The target was the E3 SUMO-protein ligase pli1 from Schizosaccharomyces pombe.

Target sequence: YSRPFAPVVHSRIRFRKSPFYDILEQFNAPFVVPACVGTRNTISFSFHVTPPALSKLLNDPKQYRVYLFSTPSETIGFGNCLMEFPTPQMELRINNQVAHANYRRLKGKPGTTNPADITDLVSKYAGPPGNNVVIYYMNSTKSYSVVVCFVKVY

Starting antibody Fv, numbered sequentially along each chain: VH: EVQLVESGGGLVQPGGSLRLSCAASGFTFSDYYIHWVRQAPGKGLEWVAYITPYSGYTRYADSVKGRFTISADTSKNTAYLQMNSLRAEDTAVYYCARWSYNAFDIWGQGTLVTVSS VL: DIQMTQSPSSLSASVGDRVTITCRASQSISSYVAWYQQKPGKAPKLLIYKASSLQSGVPSRFSGSRSGTDFTLTISSLQPEDFATYYCQQYDNLPYTFGQGTKVEIK

This is the structural model for those sequences.
Amino acid sequence: YSRPFAPVVHSRIRFRKSPFYDILEQFNAPFVVPACVGTRNTISFSFHVTPPALSKLLNDPKQYRVYLFSTPSETIGFGNCLMEFPTPQMELRINNQVAHANYRRLKGKPGTTNPADITDLVSKYAGPPGNNVVIYYMNSTKSYSVVVCFVKVY
Amino acid sequence: EVQLVESGGGLVQPGGSLRLSCAASGFTFSDYYIHWVRQAPGKGLEWVAYITPYSGYTRYADSVKGRFTISADTSKNTAYLQMNSLRAEDTAVYYCARWSYNAFDIWGQGTLVTVSS
Amino acid sequence: DIQMTQSPSSLSASVGDRVTITCRASQSISSYVAWYQQKPGKAPKLLIYKASSLQSGVPSRFSGSRSGTDFTLTISSLQPEDFATYYCQQYDNLPYTFGQGTKVEIK
């Protein structure tokens, strides 16, 4: 019975632990943002906030947040993934509103980029009909996998 | 008047299939999580599944995963529970319920499903 | 999964009595608890959400409280229409789970 001939499907991404938050839930299957060099690309996906997460976001918004994470697609099977955006030349929109995040690495080192806190853009549309993510980007030399997660912050 | 009305319950043999309907009126169906909750005769309440009607996201209890499928038709304001490979332990009154962010605030009247030889 | 252990399973009381029903969560769930009333042959009816908030249209004799993982529903002066089965429900995480119920009967 041969498993090596089937593609490996990773439904979850395991990020390196942070002292500043705990990841409680991943809302979407990893969404691939393909490499794009020398041209602009636009890509989109949707997610929904689960009923218990919505309860927490609306009742306790200082403790509970929604973060968008990104990591190179080639690394998602190995665990201990580092937070890294596809390119500093990108714009993230949630429900047609611009998210404000720092897409640059500190000193160019992997794992020095914070996830995007998109809570205030999501909480307005947290229930049905769901949430839409649009990524405008250029000059990404790798494919990236993107997930939106429910987190508890400290 | 805000209401949910279930239908489609009945007697079915083990291994059989049945489709329940949950018709909504008096509110915008696609704005809410819609759940199924069941209650075996003389027993307590057990959560079964939910759907986001517009976007189609679903979650299932482990006891029904792979056998039950929840779906929705927003043009008819109706959710469905397709139940396959039914077992005796699936015998229950099935409620559909609207989840607000802190409670099941609207429940249907329930529909009885009996799984018996 | 989070278990809700409800007690007592039944009680007998007279009109005018103060009635207290308790649920214990198997882990910390903050205040993410709702309480429902169910009469025979009827669907559950929401009474209390977020441990202590009274649902619109529910009489003020119903109240809820939390102490740690213990949650309490109180009926301050039992009325004839209050004889029913009561359920707690946690909504801290999926699967949502309910207590086993407390049947309140006329003495």

All structures and effects described here came from computational prediction rather than measurement.

## Design 1

Heavy Y32H/light K50Y replaced a tyrosine with no steady target contact and a lysine that lay against target N59. Predicted affinity was essentially unchanged, and the starting Fv remained the parent sequence. Light Y50 kept the N59 contact and hydrogen-bonded to target D60, while heavy H32 grazed target A126 and G127. Heavy S30 reached target P128 as heavy Y54 left P129, so gains and losses may have cancelled.

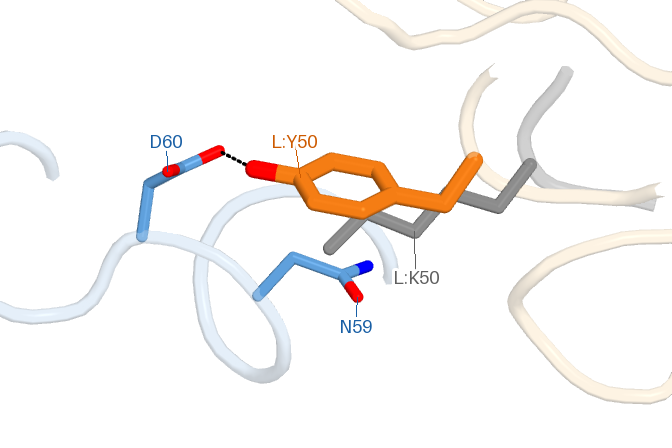
Light K50Y beside target N59 and D60, with the old side chain gray, the new one orange and target residues blue. Dashes in these pictures mark polar contacts in a single prediction; the text follows the consensus of the predictions, so the two can differ.

## Design 2

Heavy S100L/N102R altered CDR-H3, where S100 had no regular partner and N102 hydrogen-bonded to target N59. The design ranked level with the parent sequence and was not retained. L100 and heavy D31 packed against target Y125, but R102 made no lasting contact. The added packing possibly offset the lost hydrogen bond.

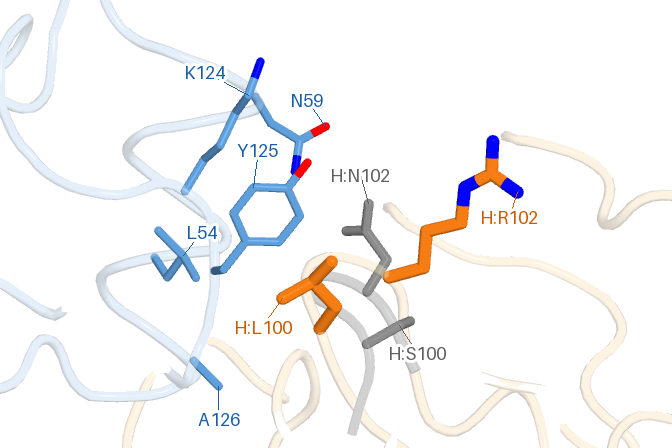
Heavy S100L/N102R with target L54, N59, K124, Y125 and A126.

## Design 3

Light N93D changed a CDR-L3 asparagine that only brushed target P52. The substitution was predicted to strengthen binding and entered the parent sequence. D93 touched P52 just as lightly, so the contacts did not explain the gain. A negative charge may have suited the surroundings of target K56, which paired with neighbouring light D92.

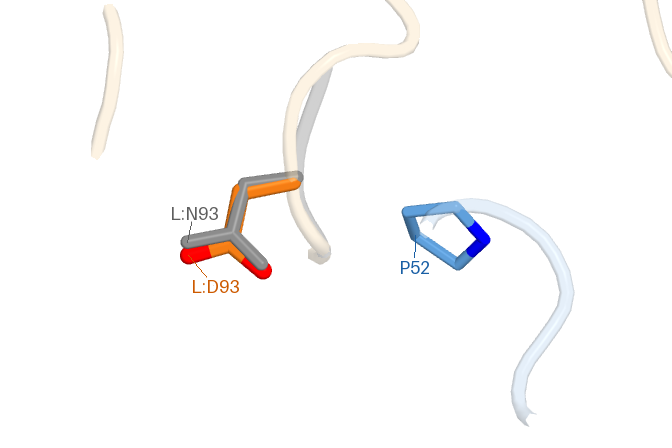
Light N93D near target P52.

## Design 4

Heavy S100N placed an amide at a position without steady target contact. The modelled interaction stayed about as strong, and serine was kept. N100 did not engage the target either, which probably explained the tolerance. Elsewhere, the heavy chain gained contacts with target R3, P4 and T50 but lost the salt bridge from its R59 to target E25.

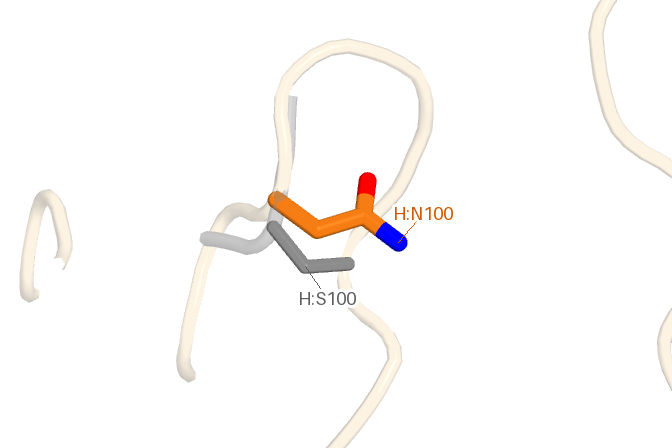
Heavy S100N, with no target residue close enough to draw.

## Design 5

Heavy I34M/light D93N replaced an isoleucine with no consistent target contact and reverted the aspartate beside target P52. Predicted affinity decreased, and both substitutions were discarded. Neither position changed its contacts, although light Y96 lost its packing on target P51. Design 3 pointed to the reversion as the likely cause, without excluding an effect of M34.

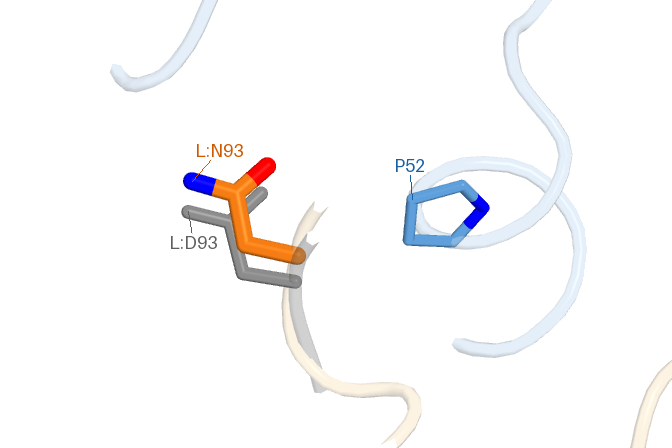
Light D93N near target P52.

## Design 6

Light S28D/S31N exchanged two CDR-L1 serines, neither of which engaged the target. Predicted affinity hardly moved, leaving the parent sequence as it was. The new side chains also lacked steady contacts, consistent with peripheral positions. Heavy Y101 and light Y32 gained some packing, while light K50 lost a salt bridge to target D60.

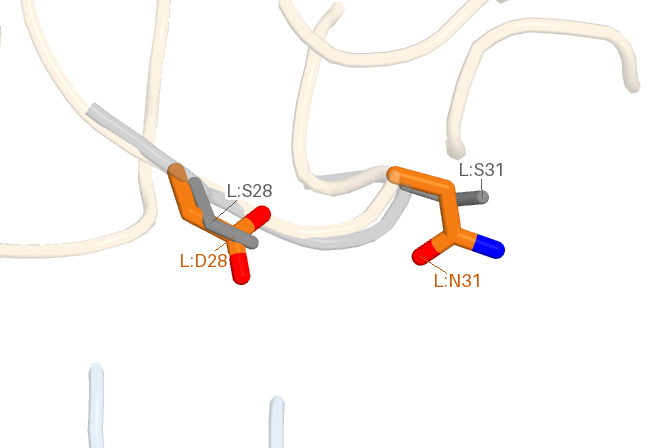
Light S28D/S31N, with no target residue within drawing distance.

## Design 7

Heavy Y57T/W99M/N102H replaced a tyrosine resting on target F47 and H48, a tryptophan skimming target P51 and S55, and the asparagine bonded to target N59. The design ranked worse and was dropped. The Fv adopted a different pose, with T57, M99 and H102 making only glancing contact with target V37, M138 and E91, respectively. Losing aromatic bulk and a hydrogen bond may have undermined the original arrangement, but the individual effects could not be separated.

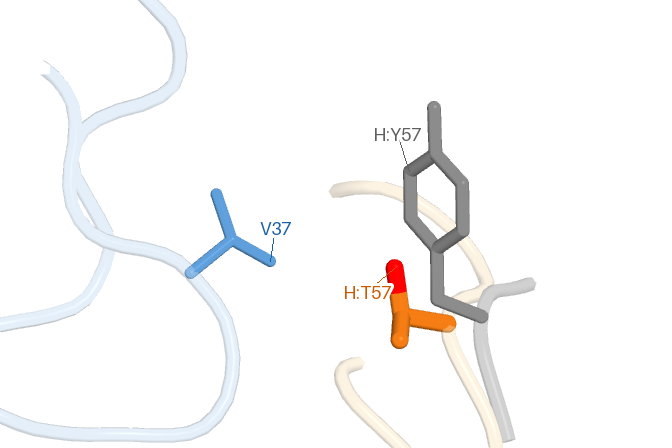
Heavy Y57T near target V37, with the old binder overlaid on the new pose.

## Design 8

Heavy Y33M/R59H/W99L was combined with light K50Y. Heavy Y33 had hydrogen-bonded to the target V49 backbone and packed against P51 and L54, while heavy W99 had grazed target P51 and S55. Heavy R59 and light K50 had formed salt bridges with target E25 and D60, respectively.

The modelled interaction became far weaker, and the set was rejected. The Fv could not be placed reliably, so no new contacts were assigned. Removing aromatic packing and charge pairing together was plausibly too disruptive, though no single substitution could be blamed.

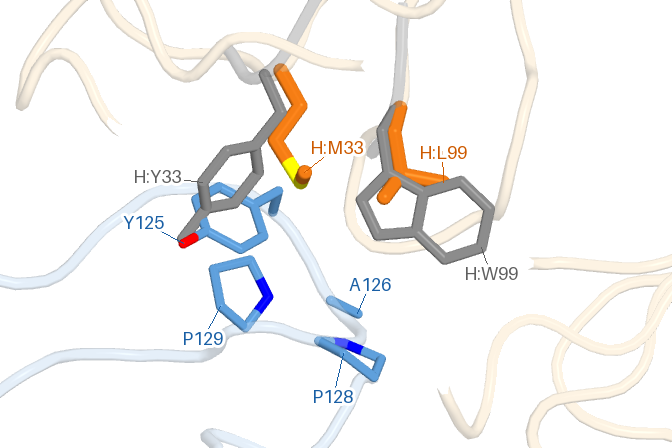
Heavy Y33M/W99L with target Y125, A126, P128 and P129, the old binder being superimposed on the new pose.

## Design 9

Light S28D/S30N/S31N/K50R changed three serines without steady contacts and the lysine that met target N59 and D60. Predicted affinity increased, and all four substitutions were carried forward. R50 preserved the N59 packing and D60 salt bridge and added a hydrogen bond to N59. N30 brushed target D60 and Y64, and heavy D31 engaged target Y125. Arginine's additional hydrogen-bond donors may have suited this polar patch. Since S28D/S31N had been neutral, K50R and S30N were the likelier contributors, although neither was tested alone.

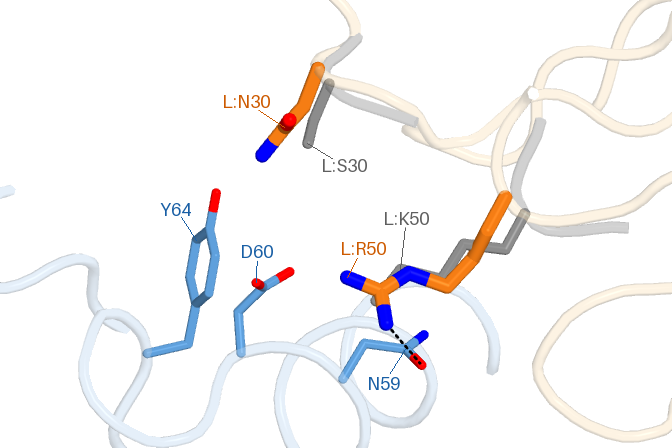
Light S30N/K50R with target N59, D60 and Y64.

## Design 10

Light Y32G removed a side chain that lay against target K56 and hydrogen-bonded to D60. This was predicted to weaken binding greatly, and tyrosine stayed. No dependable pose emerged. Glycine offered neither a ring to support the lysine's aliphatic stem nor a hydroxyl for the aspartate, and it may also have loosened CDR-L1.

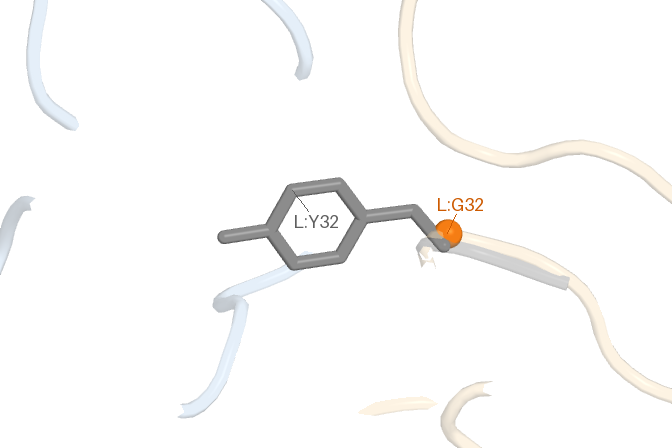
Light Y32G, with the old binder overlaid on the new pose and no target residue near enough to draw.

## Design 11

Light Y96L replaced the ring packed against target P51 and P52. Predicted affinity was far lower, so the substitution was not kept. Leucine scarcely reached P52, heavy-chain contacts shifted along target A126 to P128, and light R50 lost its salt bridge. Aromatic faces pack well against proline, and a shorter, branched side chain apparently could not fill that role.

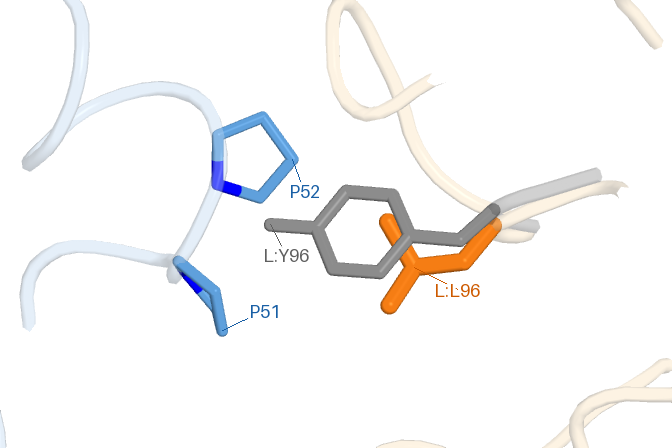
Light Y96L with target P51 and P52.

## Design 12

Heavy S55T added a methyl group to a CDR-H2 residue that had no stable target contact in the parent sequence. The design ranked better and became the new parent sequence. T55 only skimmed target H48, and the salt bridge between light R50 and target D60 disappeared, so the contacts offered little explanation. The branched side chain may have steadied the loop.

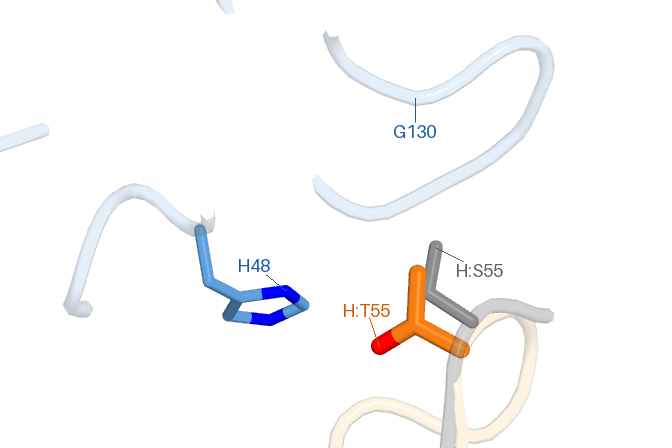
Heavy S55T with target H48 and G130.

## Design 13

Heavy D31A trimmed an aspartate in slight contact with target A126, G127 and P128. The modelled interaction got weaker, and aspartate was retained. Alanine still grazed A126 and G127, but heavy Y101 lost its hydrogen bond to the target A126 backbone. That indirect loss may have outweighed new contacts with target T50, P51 and N59.

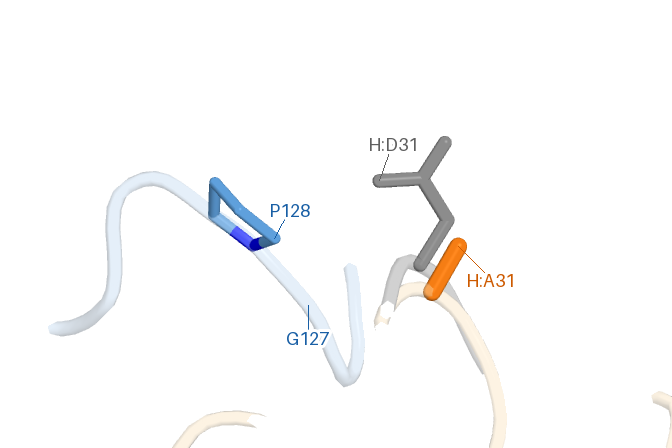
Heavy D31A beside target G127 and P128.

## Design 14

Heavy Y101T replaced a tyrosine that packed against target L54 and L58 and hydrogen-bonded to the A126 backbone, while its own backbone bonded to target S55. Predicted affinity decreased, and the parent sequence stood. Threonine kept the S55 bond and L58 contact but lost L54 and A126, and heavy Y54 left target G127 and P128. Despite gains in CDR-H1 contacts, threonine was probably too short to bridge the target's helix and adjacent loop.

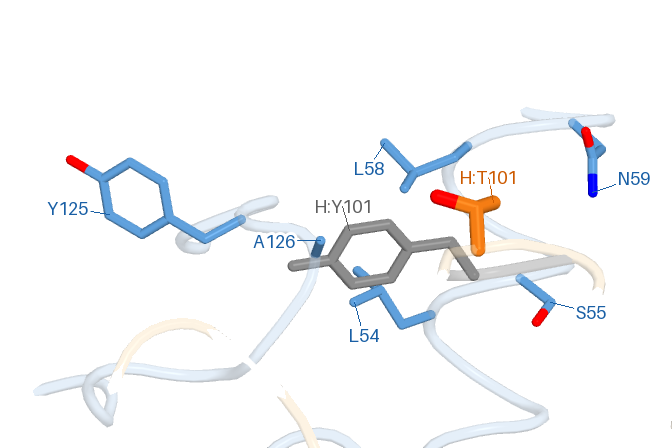
Heavy Y101T with target L54, S55, L58, N59, Y125 and A126.

## What the predictions favored

Design 12 was the best overall and ranked far better than the starting Fv. It carried heavy S55T and light S28D/S30N/S31N/K50R/N93D.

Final sequence: VH: EVQLVESGGGLVQPGGSLRLSCAASGFTFSDYYIHWVRQAPGKGLEWVAYITPYTGYTRYADSVKGRFTISADTSKNTAYLQMNSLRAEDTAVYYCARWSYNAFDIWGQGTLVTVSS VL: DIQMTQSPSSLSASVGDRVTITCRASQDINNYVAWYQQKPGKAPKLLIYRASSLQSGVPSRFSGSRSGTDFTLTISSLQPEDFATYYCQQYDDLPYTFGQGTKVEIK

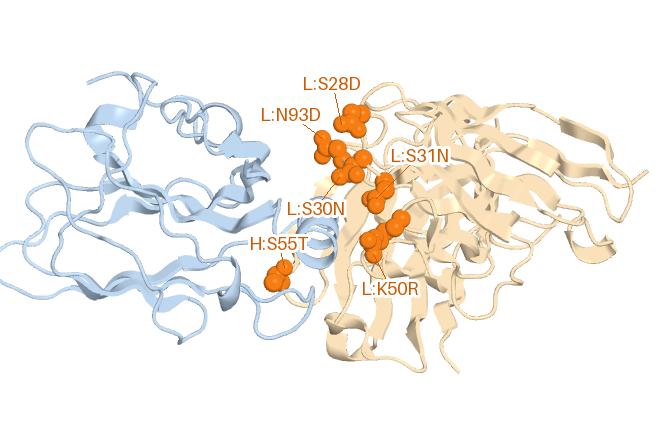
The final complex, with the target pale blue, the binder pale orange and side chains differing from the start as orange spheres.

The predictions favored aromatic side chains along the target helix from P51 to N59. Single substitutions supported tyrosine at light 96 against the prolines, at light 32 against target K56 and D60, and at heavy 101 between target L54, L58 and A126. Heavy Y33 and Y57 covered target H48, V49 and P51, but were changed only in combinations. Polar pairs completed the modelled interface: light D92 with target K56, heavy N102 with target N59, and heavy R59 with target E25. The last two pairs could each be lost without a net penalty when other contacts formed.

Predicted gains came from conservative substitutions around this core: aspartate at light 93, threonine at heavy 55, and arginine at light 50 together with the CDR-L1 changes. Heavy 100 and light 28 and 31 tolerated the residues tried. The predictions argued against shrinking the contact tyrosines, replacing several interface residues with dissimilar ones at once, or removing the aspartates at heavy 31 and light 93, even though these made little direct contact.